# Nanobody variants against a bacterial DUF4258 domain-containing protein

Target, a bacterial DUF4258 domain-containing protein: MENDKRVRLFVDSAVRKELEQRRLSDEEIQRTISLSEKTGKKFVHPVTGHFLAGARQDKVTIWVEYAPREDGFDIYKAYQYRLEVFAWDLKTGNTRGD

Starting nanobody (numbered sequentially, as is the target): QVQLVESGGGPVEAGGSLRLSCAASGRISDDVLLAWFRQAPGKEREFLSVLMWSKGMYSIADSVKGRFTMSRDPAKITVYLQMNGLKPEDTAVYYCAARDAVDVYDIDDPDAYDDWGQGTQVTVSS

This is the structural model for those sequences.
């Protein structure tokens, strides 16, 4: 049985449309924020004060830009980052990223 | 691989300030994390801060929050550690490190960083 607590998400219509286009669920966003809030491991934007949380699920990292509010979190952006698996050629010492 | 060169260390009186620089070169992607660590004599490396290069967003360790800040100059491909209110306890070798920006789980773990600079000595006199 999962003990994770859900967080309330506040998403304007333009952001909601982008999330649907990226096929990102509220559950994935909630999990990502909850982990970063529990651990304190998150980034902050130096101008806006917005936070960035990231959670890896399999080969994909879900990044969520958000800010706290009294009863939950405002969501400004979320996207998937696919971990690139680079081959290092042990025989020749080839570089990553090709 | 990212090449990292630290500079700006040196002696400083307690209460003073220093600005460390870490110039990055080589293969830089939008998803690179650049971090500062330090190692005092006889101690393990201590995480100080990390910046996500693509977004300029950062995280600062609680132990130095309020005294240290992190920033970048995109034109010079350089990150900075501004250190204020320096104490003798801040005496250490300060290291810049780099890794791929794949999650937030291990941003404070030195073993998660692939590339390291040579370090720059900061010595705070009382």
């Amino acid at each position: 049985m999962e003990n994770d607590k859900r967080v309330r998400l506040f998403v304007d219509s333009a952001v909601r449309k982008e999330l649907e286009q990226r096929r990102l669920s509220d559950e994935e966003i909630q999990r990502t924020i909850s982990l970063s809030e529990k651990t304190g491991k998150k980034f902050v934007h130096p101008v806006t004060g917005h936070f960035l949380a990231g959670a890896r699920q399999d080969k994909v990292t879900i990044w969520v830009e958000y800010a706290p509010r009294e009863d939950g979190f405002d969501i400004y952006k979320a996207y998937q980052y696919r971990l690139e698996v680079f081959a290092w050629d042990l025989k020749t010492g080839n570089t990553r990223g090709d | 691989q990212v090449q990292l060169v630290e500079s700006g260390g040196g002696p400083v009186e307690a209460g003073g300030s220093l600005r460390l620089s870490c110039a990055a070169s080589g293969r830089i992607s939008d998803d690179v994390l650049l971090a500062w660590f330090r190692q005092a004599p006889g101690k393990e490396r201590e995480f100080l801060s990390v910046l996500m290069w693509s977004k300029g967003m950062y995280s600062i360790a609680d132990s130095v929050k309020g005294r240290f800040t992190m920033s970048r100059d995109p034109a010079k491909i350089t990150v900075y550690l501004q250190m204020n209110g320096l104490k003798p306890e801040d005496t250490a070798v300060y290291y810049c490190a780099a890794r791929d920006a794949v999650d937030v789980y291990d941003i404070d773990d030195p073993d998660a960083y692939d590339d390291w600079g040579q370090g720059t000595q900061v010595t705070v006199s009382s």

All structures and binding effects described here were computed, and none was measured experimentally.

## 1. Met52→Leu

Met52→Leu in CDR2 gave a predicted loss relative to the starting design. Methionine had rested against target Phe43, Leu52 and Trp63, and leucine kept the aromatic contacts but no longer reached target Leu52. The longer, unbranched side chain probably suited this hydrophobic patch better. The starting sequence remained the working design.

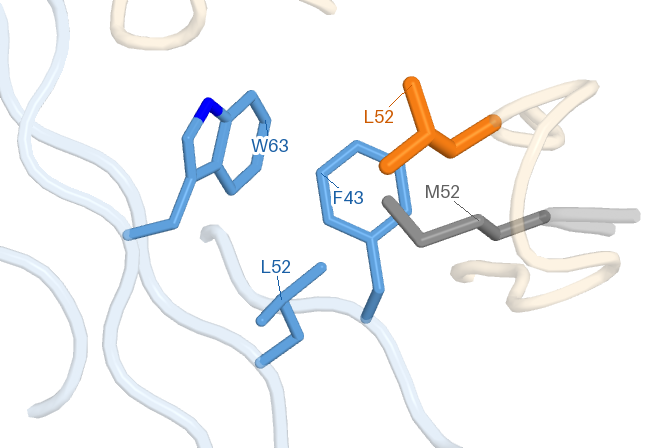
Met52→Leu beside target Phe43, Leu52 and Trp63, with the old side chain gray, the new one orange and target residues blue. Only one of the repeated predictions is pictured each time, with dashes for its possible hydrogen bonds; some don't hold up in repeat predictions, and the text doesn't count them.

## 2. Asp31→Tyr, Gly56→Arg, Tyr58→Phe

With Asp31→Tyr in CDR1 and Gly56→Arg and Tyr58→Phe in CDR2, predicted affinity fell. Binder Tyr31 lay against target Tyr81 without the aspartate's hydrogen bond. Binder Phe58 kept its backbone bond to target Val44 but lost the packing there, and the new arginine only grazed target Pro46. The pose shifted and picked up contacts elsewhere, so no single cause stood out. The variant was dropped.

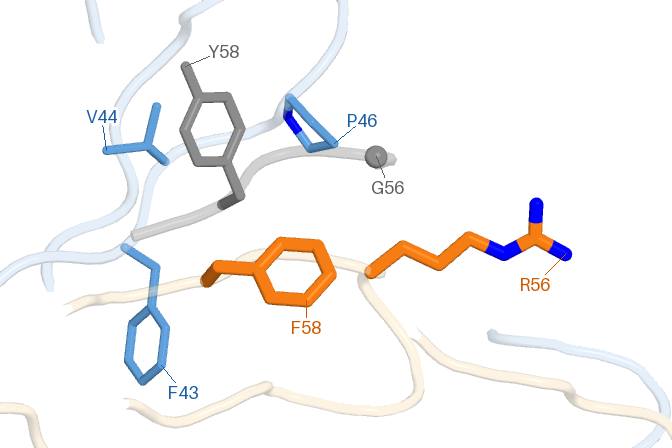
Tyr58→Phe and Gly56→Arg with target Phe43, Val44 and Pro46.

## 3. Val104→Leu

Val104→Leu in CDR3 produced a large predicted loss, and the complex could not be modelled reliably. Valine had nestled among target Lys41, Phe43, Gly54 and Trp63. Leucine is similarly hydrophobic but longer and branched farther out, a shape that may not have fitted there. Valine stayed.

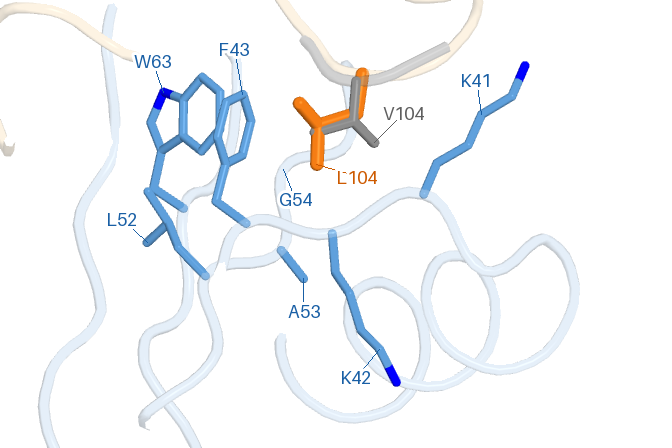
Val104→Leu among target residues including Lys41, Phe43, Gly54 and Trp63.

## 4. Asp31→Asn

Asp31→Asn strengthened the modelled interaction. Asparagine still leaned on target Tyr81, although the hydrogen bond to it disappeared. The pose shifted, bringing binder Asp103 against target Ala55. Removing a charge beside an aromatic ring may have lowered the cost of excluding water, but the contacts did not settle the reason. This variant became the working design.

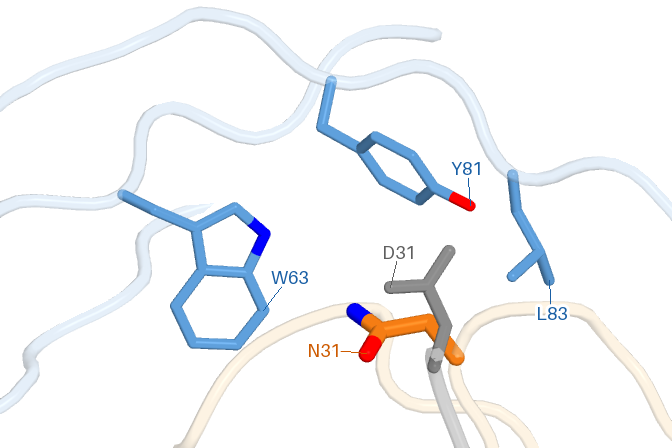
Asp31→Asn near target Trp63, Tyr81 and Leu83.

## 5. Asp100→Asn, Val104→Leu, Asp108→Gly

The CDR3 mutations Asp100→Asn, Val104→Leu and Asp108→Gly together lowered predicted affinity sharply, leaving no trustworthy pose. Previously, binder Asp100 had touched target Leu83, and binder Asp108 had formed a salt bridge with target Lys41, which glycine cannot do. Leucine at 104 had already been very unfavorable alone, so the other mutations could not be judged. None was kept.

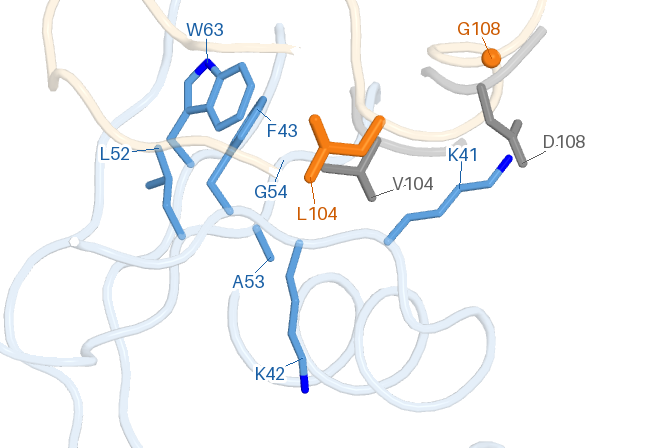
Val104→Leu and Asp108→Gly with target residues including Lys41, Phe43, Gly54 and Trp63.

## 6. Tyr105→Asp

For Tyr105→Asp in CDR3, the modelled interaction was much weaker. Both residues made the same backbone hydrogen bond to target Lys41, so the contacts did not explain the drop. A large aromatic side chain had given way to a small charged one, with no new partner evident in this sequence background. The working design was unchanged.

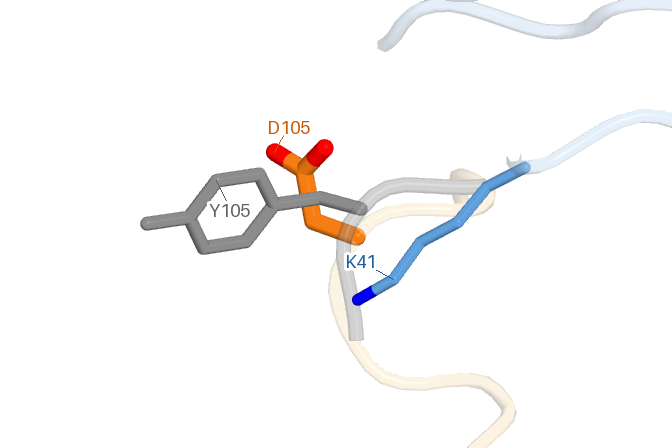
Tyr105→Asp next to target Lys41.

## 7. Val104→Thr

Val104→Thr left predicted affinity about level. Threonine has nearly the shape of valine, with a hydroxyl replacing a methyl group. It retained the backbone pairing with target Gly54, packed against target Phe43, Ala53 and Trp63, and added hydrogen bonds to the backbone of target Lys41 and Gly54. These bonds may only have repaid the cost of burying a polar group. Valine was retained.

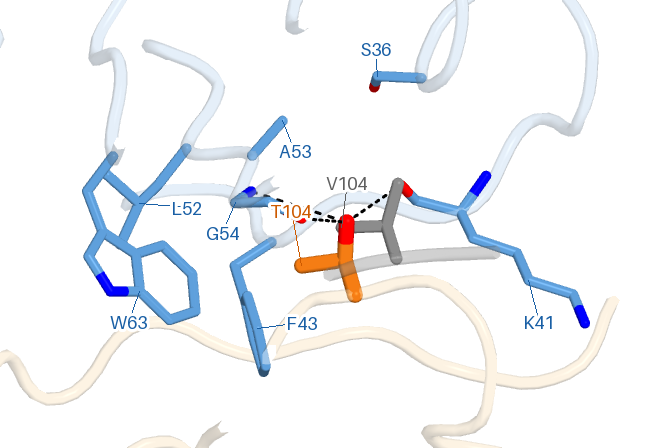
Val104→Thr with target residues including Lys41, Phe43, Ala53, Gly54 and Trp63.

## 8. Tyr58→Asp

A predicted loss followed Tyr58→Asp. The backbone hydrogen bond to target Val44 survived, but the packing against target Val44 and Pro46 vanished. A short, charged side chain probably could not cover this nonpolar surface as the tyrosine ring had. The mutation was discarded.

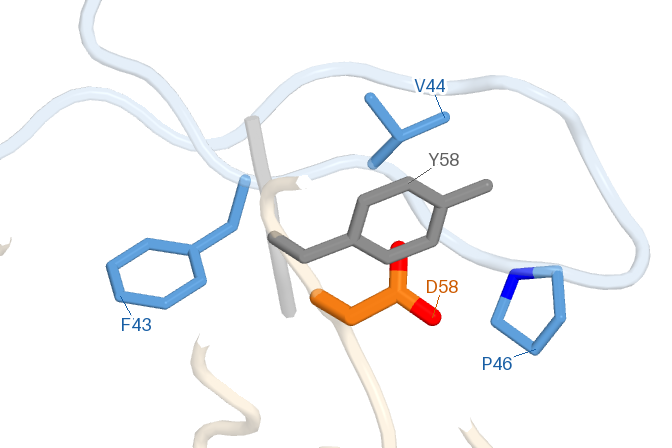
Tyr58→Asp beside target Phe43, Val44 and Pro46.

## 9. Gly56→Asp, Ser59→Arg, Val102→Pro

Combining Gly56→Asp and Ser59→Arg in CDR2 with Val102→Pro in CDR3 made the modelled interaction far weaker. Binder Arg59 lost the serine's hydrogen bond to the backbone of target Lys42 and merely skimmed that lysine-containing stretch, while binder Asp56 brushed target His45 and Pro46. Proline preserved the valine's contacts with target Thr61 and Leu83.

The pose moved, and binder Asp103 left target Ala55. The lost serine bond was a plausible contributor, though it was not tested separately. The variant was set aside.

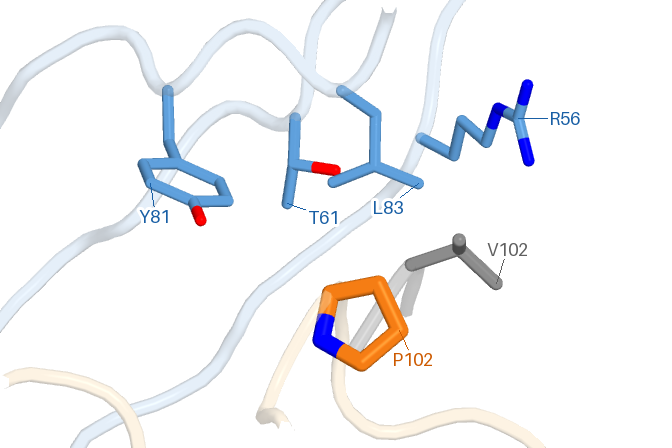
Val102→Pro with target Arg56, Thr61, Tyr81 and Leu83.

## 10. Asn31→Phe, Leu51→Lys, Asp103→Tyr

Asn31→Phe, Leu51→Lys in CDR2 and Asp103→Tyr in CDR3 brought a large predicted loss, with no dependable placement of the nanobody. In the working design, Asn31 had lain against target Tyr81 and Asp103 against target Ala55 and Arg56, whereas Leu51 had hardly reached target Phe43. The bulky rings might have crowded the interface, or the lysine might have disturbed the nanobody itself. All three were rejected.

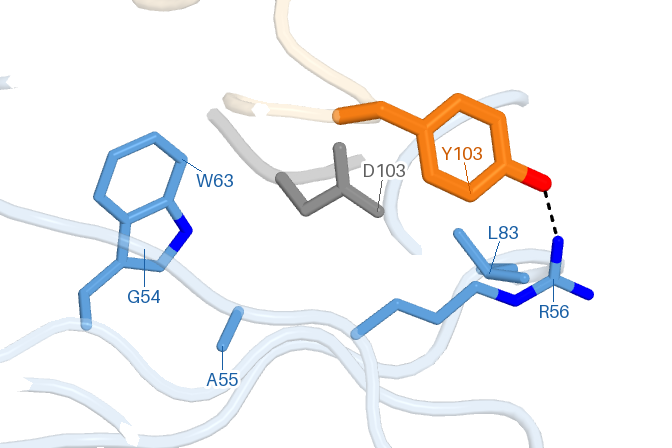
Asp103→Tyr near target residues including Ala55, Arg56 and Trp63.

## 11. Val32→Leu, Val104→Thr, Tyr105→Asp

When Val32→Leu in CDR1 accompanied Val104→Thr and Tyr105→Asp, predicted affinity rose. Binder position 32 had no consistent target contact before or after. Binder Thr104 again hydrogen-bonded to the backbone of target Lys41 and Gly54, and binder Asp105 kept the backbone bond to Lys41. Elsewhere, binder Asn31 gained a hydrogen bond to target Tyr81 and binder Ile107 met target Phe43, while binder Lys55 left target Tyr79.

Separately, Thr104 had been neutral and Asp105 strongly unfavorable. The gain therefore seemed to depend on the combination, perhaps through a change in how the loops sat, and no one mutation could be credited. All three entered the working design.

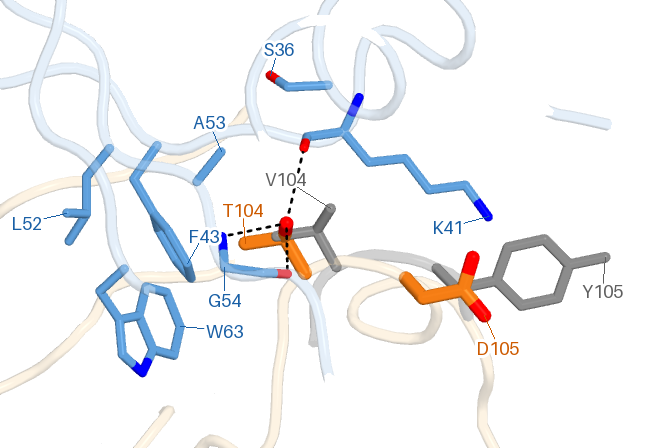
Val104→Thr and Tyr105→Asp with target residues including Lys41, Phe43, Gly54 and Trp63.

## 12. Leu51→Ile

Leu51→Ile made no appreciable difference to predicted affinity. Either side chain had only glancing contact with target Phe43, so exchanging these similar hydrophobic residues probably altered little at the interface. Leucine stayed in the working design.

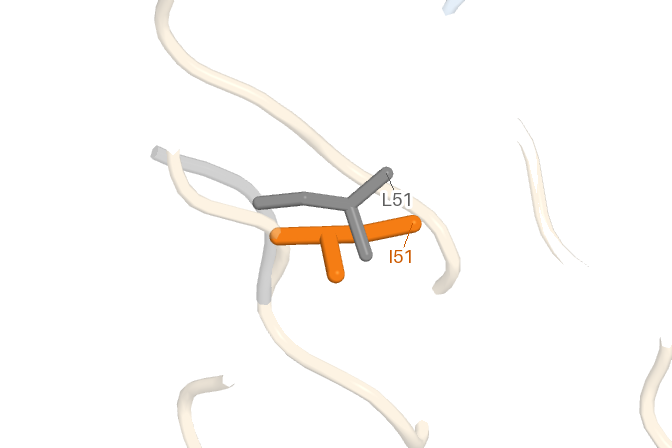
Leu51→Ile, with no target residue close enough to be drawn.

## 13. Arg99→Gly

Arg99→Gly in CDR3 yielded a predicted gain. Neither residue made lasting contact with the target, so the effect was probably indirect, with glycine perhaps letting the loop settle differently. Binder Val102 gained packing against target Arg56, and binder Lys55 returned to target Tyr79, close to the like charge of target Lys77. Binder Thr104 gave up its bond to the backbone of target Lys41 and its packing against target Phe43 and Ala53. This mixed exchange did not clearly explain the gain. Gly99 was carried forward.

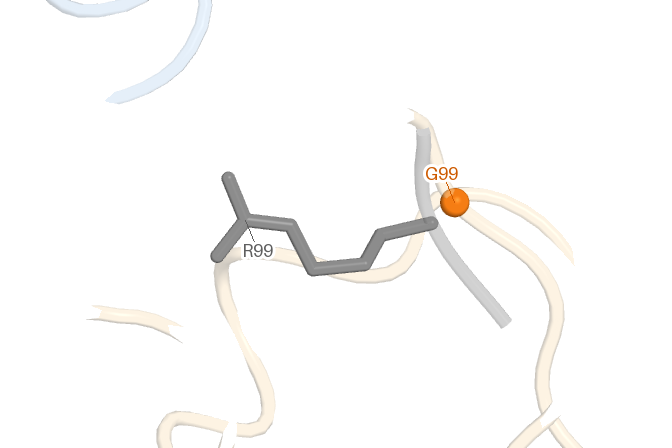
Arg99→Gly, with no target residue near enough to appear.

## 14. Asn31→Gln, Leu33→Ile, Thr104→Asp

The modelled interaction weakened with Asn31→Gln and Leu33→Ile in CDR1 plus Thr104→Asp. Binder Gln31 lacked the hydrogen bond to target Tyr81, and binder Ile33 lost the leucine's contact with target Phe43. Binder Asp104 kept the bonds to target Gly54 and added one to target Ser36, but placed a charge beside Phe43.

Nearby, binder Asp105 lost the salt bridge it had formed with target Lys41 in the working design, and binder Val102 and Asp103 lost contacts with target Arg56. Any of these changes could have contributed, and the variant was not adopted.

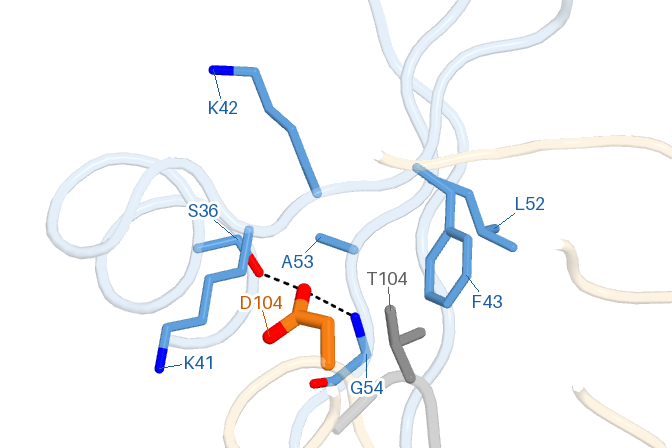
Thr104→Asp with target residues including Ser36, Lys41, Phe43 and Gly54.

## 15. Asn31→Asp, Gly99→Arg, Asp105→Tyr

Asn31→Asp, Gly99→Arg and Asp105→Tyr restored three starting residues, and predicted affinity fell. Binder Asp31 hydrogen-bonded to target Tyr81 without packing against it, and binder Arg99 just reached target Arg96. Binder Tyr105 traded the salt bridge with target Lys41 for packing against target Leu35 and Ala55 and a bond to the backbone of target Arg56. The loss agreed with the earlier single-mutation gains at 31 and 99, but left the effect of Tyr105 unresolved. The working design stood.

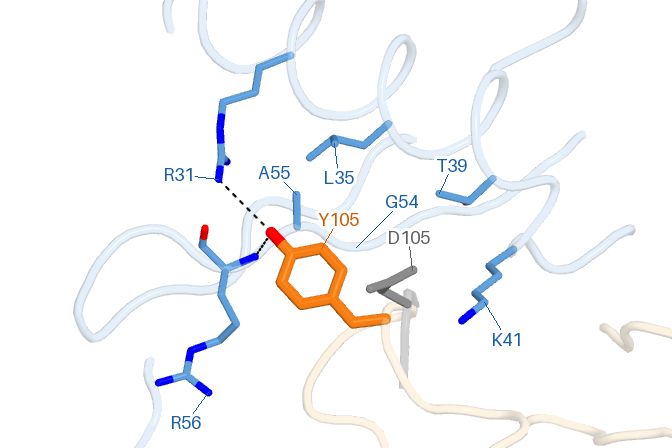
Asp105→Tyr with target residues including Leu35, Lys41, Ala55 and Arg56.

## 16. Tyr113→Phe

After Tyr113→Phe in CDR3, the modelled interaction was essentially as strong as before. Neither ring engaged the target consistently, which suggested that the hydroxyl mattered little. Binder Thr104 switched packing partners, binder Lys55 gained a hydrogen bond to target Tyr79, and binder Asp105 lost its salt bridge with target Lys41, all with no evident net effect. The mutation was not kept.

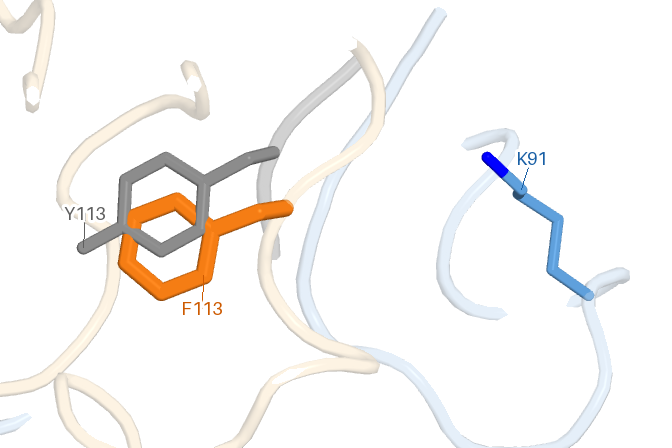
Tyr113→Phe with target Lys91.

## Final design and what the predictions favored

The best design was variant 13, carrying Asp31→Asn, Val32→Leu, Arg99→Gly, Val104→Thr and Tyr105→Asp. Its predicted affinity was far higher than that of the start, and its interface was modelled with confidence.

Final sequence: QVQLVESGGGPVEAGGSLRLSCAASGRISDNLLLAWFRQAPGKEREFLSVLMWSKGMYSIADSVKGRFTMSRDPAKITVYLQMNGLKPEDTAVYYCAAGDAVDTDDIDDPDAYDDWGQGTQVTVSS

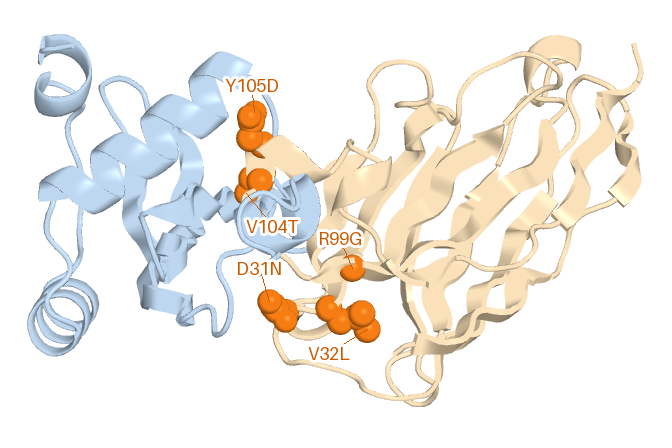
The whole final complex, with the target pale blue, the binder pale orange and side chains that differ from the start as orange spheres.

The predictions favored hydrophobic cover over the target's strands. Binder Leu33, Val50, Met52, Met57 and Ile107 gathered around target Phe43, with the flexible Met52 also reaching target Leu52 and Trp63. Binder Tyr58 laid an aromatic ring over target Val44 and Pro46. Hydrogen bonds tied binder Tyr58 to target Val44, binder Ser59 to target Lys42 and binder Val102 to target Thr61.

In CDR3, the models preferred a small, beta-branched residue at 104, valine or threonine, against target Gly54. Binder Asp103 lay along target Ala55 and Arg56, and binder Asp105 and Asp108 paired with target Lys41, although Asp105 was favorable only in company with Leu32 and Thr104. Glycine outperformed arginine at binder position 99, and a small neutral amide suited position 31, facing target Tyr81.

The clearest things to avoid were leucine at binder positions 52 or 104, aspartate at 58, and aspartate at 105 without its accompanying mutations. Larger residues at 31 and arginine at 59 appeared only in unfavorable combinations, so the predictions argued against them less firmly.